Designing a minibinder for a Helicobacter periplasmic protein

The starting design is a helical minibinder of 66 residues, modelled with its second and third helices against the strands and loops of a periplasmic protein from Helicobacter.

Target sequence: MKKIVFVFLVLVSGVFGESRFYDGDSTFKSGNMYFHDDGEMNYRNGDTLFLDNGDRIEKRGDSYYNSNGESTTKRGNTYFHDNGGMSWDLGGGNMIHSDEESQRRMEDLRDFEW

Starting binder: SEAVEEVLEAGTKLIEEAPYMSRDEIVEAMNDYLEIVAKYPGSEEALEVAHAILQTVEGIMKAKSQ

Predicted starting complex, target first:
Amino acid sequence: MKKIVFVFLVLVSGVFGESRFYDGDSTFKSGNMYFHDDGEMNYRNGDTLFLDNGDRIEKRGDSYYNSNGESTTKRGNTYFHDNGGMSWDLGGGNMIHSDEESQRRMEDLRDFEW
Amino acid sequence: SEAVEEVLEAGTKLIEEAPYMSRDEIVEAMNDYLEIVAKYPGSEEALEVAHAILQTVEGIMKAKSQ
């Protein structure tokens, strides 16, 4: 049962894209399109990420600048948000956030971390 | 458990040392700490300890901010 489902998922991913589970979210990536399990669809063109809500995030070096005025800087696996909050990437699809606002900010830029 | 013991021991040491470290040193130490926690991805208890440790270190770091 599980092996058959696994083989099917691998085959589908190989033809149409790939999937991951990251910070409580399942995402399917096909080309430059990212389909999240909450129904959001994002488009990435190099260092620019276009969010489904109309916002745009520019990645410049280790920093991420959202068109809504928010920014985040990555140092190793630690993310510093401009509101003073922090987020930590533990690897393996796990993150820790200092507060809910930090988590929300990471949800906006997560498709850069594919 | 071995996972919780290591994560707690390393985290406690970081908390004890952080007040005497620069902001840059604390960031490097947090990143080193994350590597320790990453050894035990299946331990929810270790992750809860790590969460508490990192929030404490964040507080120490903010108390040192300019």

Binder helix 2 runs from the target's R75 and F80 across to W88 and L90, while helix 3 meets M86, W88 and the stretch from I96 to S98. All structures and binding effects here are computed, and none is measured. Each variant makes one replacement in the current lead, which at first is the starting design.

1. Q: How would binding shift if the binder took on M30L? A: It would probably weaken sharply. The binder's M30, in helix 2, rests against the target's W88, and the leucine variant has no reliable pose. Methionine's long, flexible chain may fit against that ring in a way branched leucine cannot.

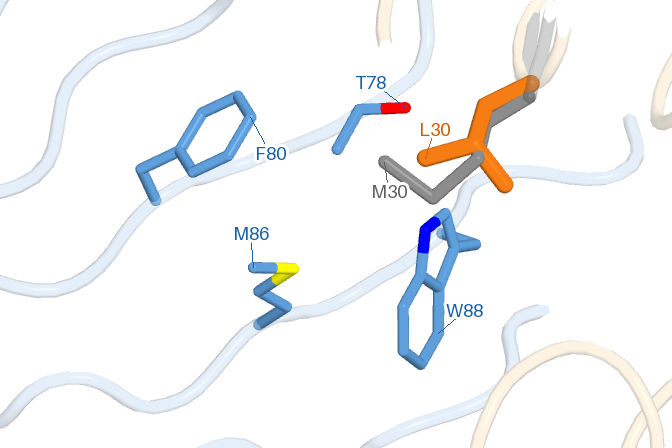
M30L near target T78, F80, M86 and W88, with the old side chain gray, the new one orange and target residues blue. Each close-up shows one of several predicted models, with close polar atoms joined by dashes; a bond that most other predictions lack is treated as absent in the text.

2. Q: Does M30Y make this a weaker binder? A: Yes, much weaker in the prediction. The model cannot place this variant with confidence either. A rigid ring may be too bulky beside the target's W88, so both results suggest that shape matters here as well as hydrophobicity.

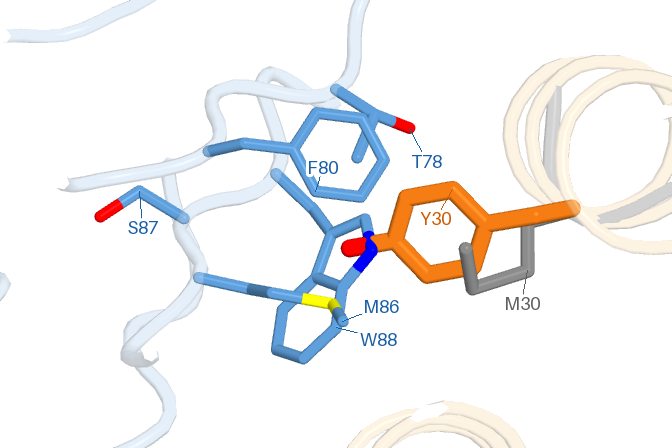
M30Y with target T78, F80, M86 and W88.

3. Q: Should the E58I variant bind worse than the current lead? A: Yes, it is expected to bind far worse. In helix 3, the binder's E58 lies against target M86 and W88 and hydrogen-bonds to S98. Isoleucine is shorter and cannot make that bond, which may explain why no dependable pose emerges.

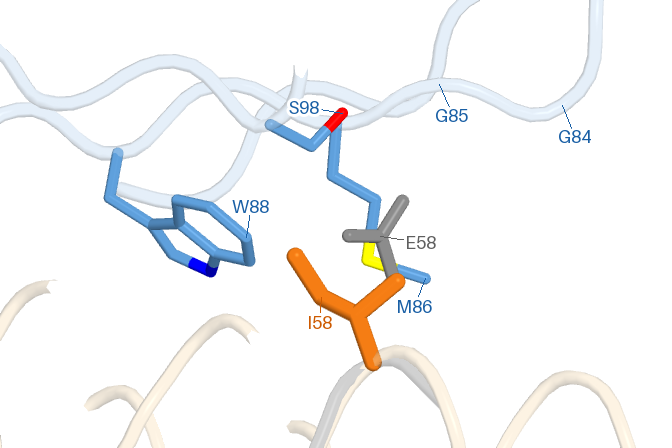
E58I with target M86, W88 and S98.

4. Q: Would you expect N31Y to destabilise the complex? A: Yes, probably severely. The binder's N31, in helix 2, touches target G76 and hydrogen-bonds to the backbone of R75, N77 and T78, as well as to the T78 side chain. The variant's placement is uncertain, but tyrosine seems too large for such a close approach.

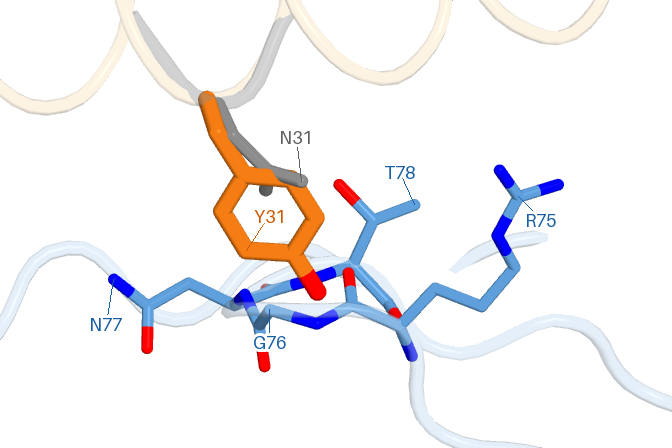
N31Y with target R75, G76, N77 and T78.

5. Q: Does L54E improve binding, or is it a liability? A: It is a major predicted liability. The binder's L54, in helix 3, presses against target W88. No trustworthy pose is found with glutamate, perhaps because burying a charge against that ring means giving up favorable contact with water.

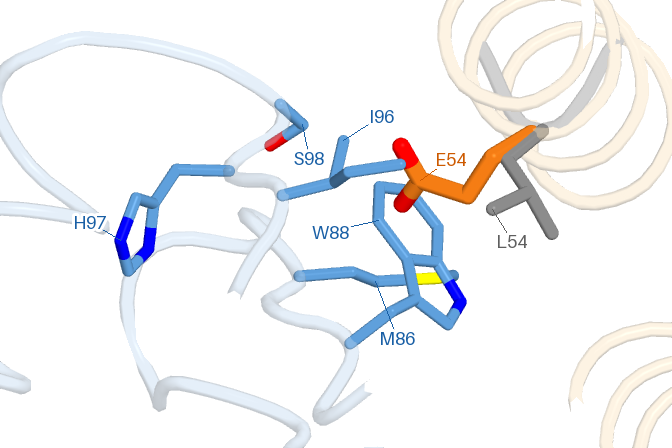
L54E with target M86, W88 and I96.

6. Q: Does E58Y disrupt association with the target? A: Yes, in the model, though less severely than E58I. The binding geometry is again unresolved. Tyrosine might retain some of glutamate's contact with target M86 and W88, while its rigid ring may position its hydroxyl poorly for S98.

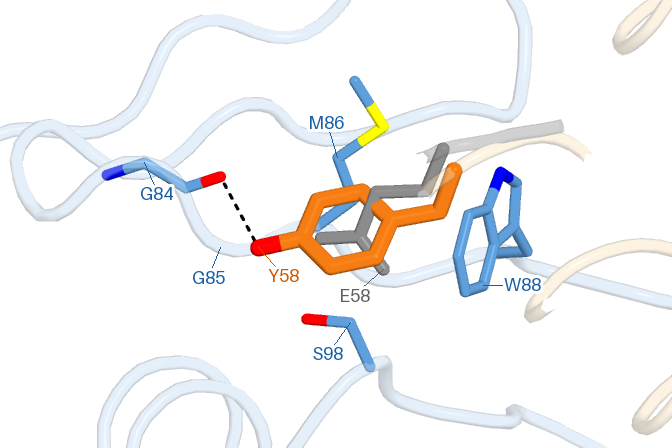
E58Y with target M86, W88 and S98.

7. Q: What would L34F do to binding? A: It would likely weaken it greatly. The binder's L34, in helix 2, nestles among target N77, W88 and L90. Phenylalanine is also hydrophobic, yet yields no convincing pose, suggesting that this space has little room for a broad ring.

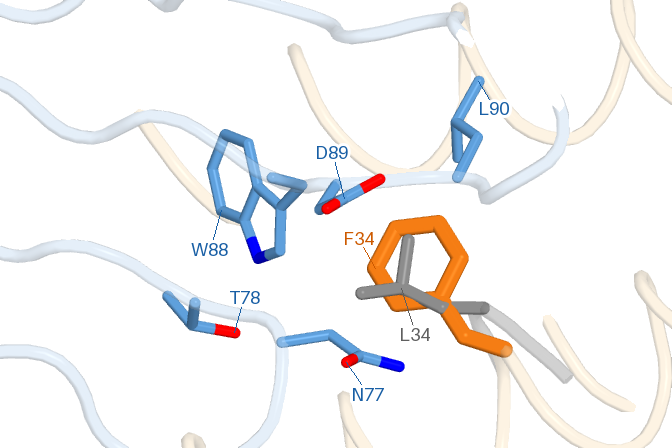
L34F with target N77, W88 and L90.

8. Q: Is the binder weaker with D24N? A: Yes, it is predicted to be weaker. The binder's D24, in helix 2, forms a salt bridge with target R75. Asparagine keeps roughly the shape but removes the charge. The variant cannot be positioned reliably, though losing that attraction is a plausible cause.

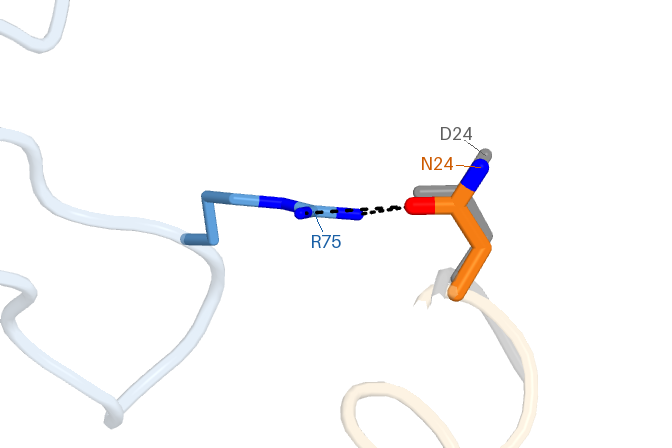
D24N with target R75.

9. Q: Would the V27D variant fall behind the current lead? A: Yes, far behind in predicted binding. The binder's V27, in helix 2, sits against target R75 and F80. Aspartate might seem a natural partner for arginine, but the model settles on no clear pose. Nonpolar contact with F80 and the arginine's carbon chain probably matters more here.

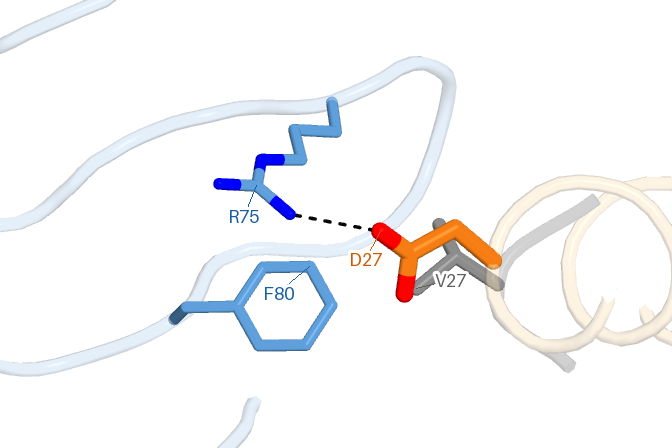
V27D with target R75 and F80.

10. Q: Is E28H likely to destabilise the complex? A: Yes, the computed loss is large. The binder's E28, in helix 2, has no persistent contact with the target, and the histidine variant offers no firm pose to inspect. The contacts do not explain this result.

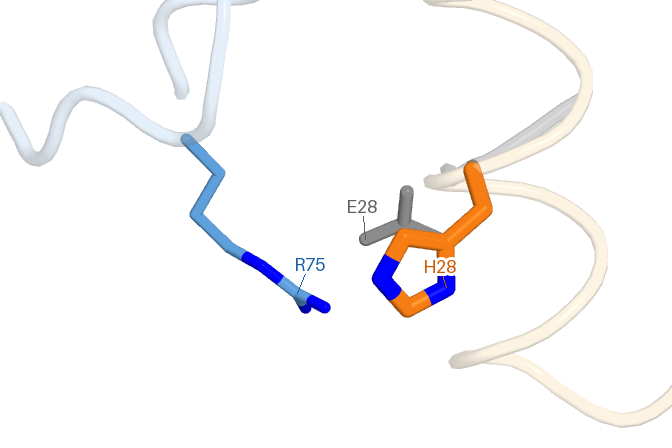
E28H with target R75.

11. Q: Is A38Y a help or a liability? A: It is predicted to be a serious liability. The binder's A38, in helix 2, only grazes target L90. A larger side chain could in principle extend that contact, but the variant's pose is doubtful, and tyrosine may simply crowd the site.

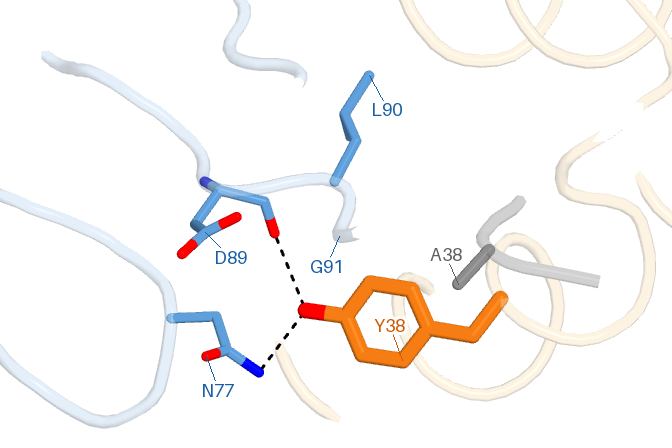
A38Y with target N77, D89 and L90.

12. Q: Does E58S interfere with association? A: Yes, heavily, according to the model, which finds no secure placement. Serine can hydrogen-bond but is probably too short to reach target S98 or cover M86 and W88. Taken together, the replacements here suggest that glutamate supplies both reach and a well-placed polar tip.

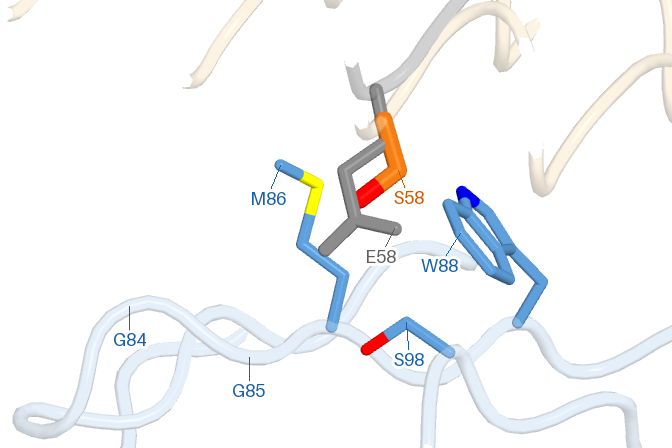
E58S with target M86, W88 and S98.

13. Q: How would binding respond to Q55L? A: It would probably strengthen. The binder's Q55, in helix 3, hydrogen-bonds to the backbone of target S98, whereas leucine packs against that residue and the pose shifts. An exposed hydrogen bond competes with water, so nonpolar contact may be worth more here. This variant becomes the current lead.

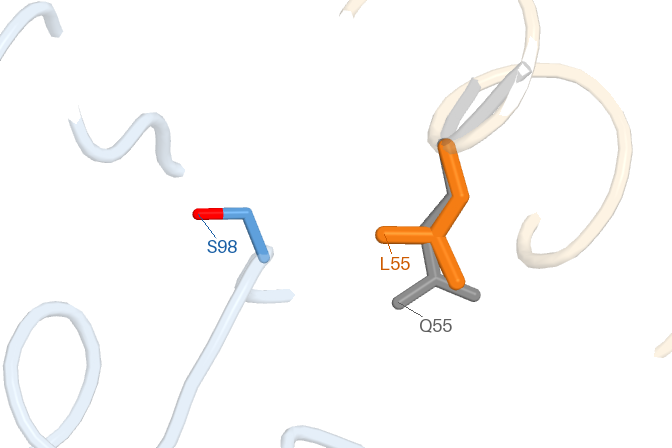
Q55L with target S98.

14. Q: Does N31D make the current lead a weaker binder? A: No, a stronger one by prediction. Aspartate keeps the contact with target G76 and the hydrogen bond to the N77 backbone, but loses asparagine's bonds to R75 and T78. The pose shifts, and relative to the current lead, binder M30 gains contact with target T78, binder L34 with L90, and binder K62 with G84. The benefit may come from this reseating, or from a carboxylate suiting the loop's backbone. N31D joins Q55L in the current lead.

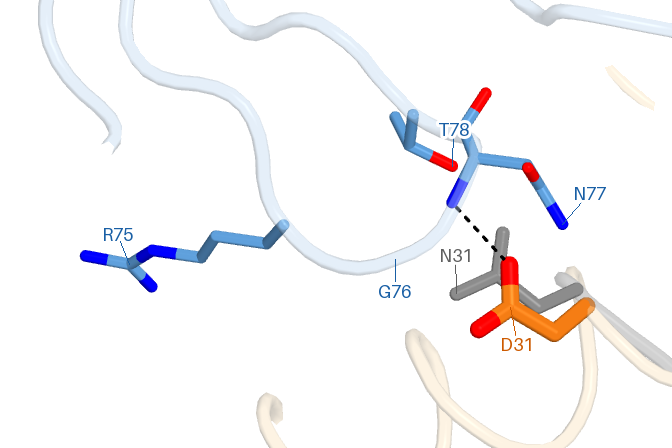
N31D with target R75, G76, N77 and T78.

15. Q: Should the D31Y variant bind less well than the current lead? A: Yes, far less well in the model. Aspartate fits against target G76 and the N77 backbone, while tyrosine again leaves the pose undetermined. Both tyrosine variants suggest that this loop needs a compact polar partner, and D31 stays.

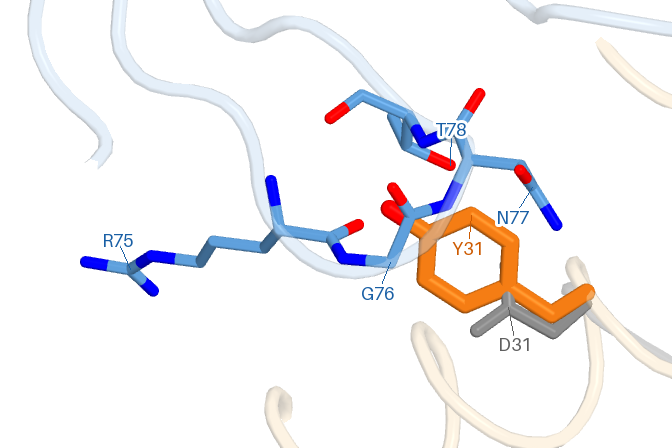
D31Y with target G76, N77 and T78.

16. Q: Would you expect V27D to destabilise the complex now that L55 and D31 are present? A: Yes, the predicted loss is again large. Valine still lies against target R75 and F80, and aspartate gives no credible pose. The repeat supports the inference that this spot needs a nonpolar side chain.

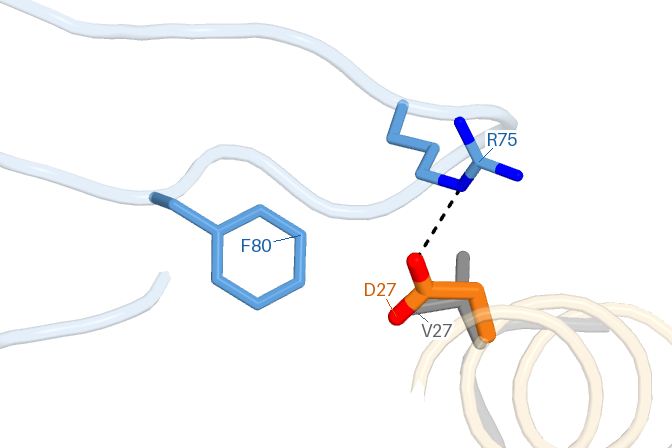
V27D with target R75 and F80.

17. Q: Does V27I improve binding or detract from it? A: It improves predicted binding. Isoleucine keeps valine's contacts with target R75 and F80, and its extra carbon may fill the space better. The pose also shifts, bringing binder T56 against target L9, so some of the gain may arise there. V27I is carried forward.

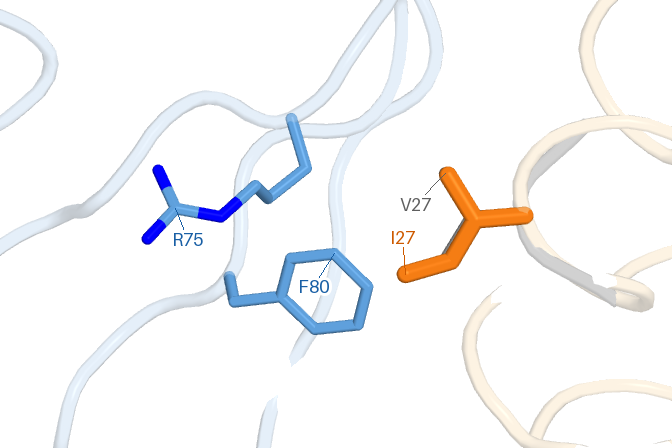
V27I with target R75 and F80.

The best design combines Q55L, N31D and V27I. It is predicted to bind far better than the start, and its interface is modelled with confidence.

Final binder: SEAVEEVLEAGTKLIEEAPYMSRDEIIEAMDDYLEIVAKYPGSEEALEVAHAILLTVEGIMKAKSQ

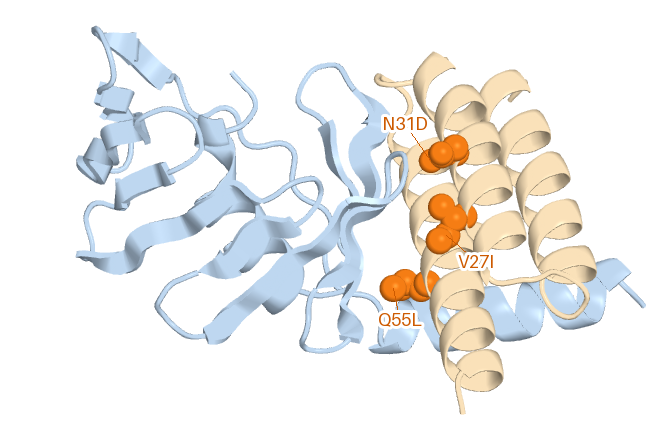
The final complex, with the target pale blue, the binder pale orange and the side chains that differ from the start shown as orange spheres.

What does this target want from a binder? The predictions favor closely fitted nonpolar side chains around its W88: methionine at binder position 30 and leucines at 34 and 54. They favor isoleucine at 27 against target R75 and F80, and leucine at 55 against S98. In the final model, binder L8, A52, I53, L55 and T56 also meet the target's helical stretch from F6 to S13, although of these only position 55 is tested.

The favored polar residues are aspartate at binder position 31 for the target's G76 and N77, and glutamate at 58, which spans M86 and W88 to reach S98. Keep D24 and E28 as well, although the former's salt bridge is not a steady feature of the final model and the latter's role is unexplained. The predictions argue against negative charges at 27 and 54, aromatic rings at 30, 31, 34, 38 and 58, leucine at 30, and shorter side chains at 58.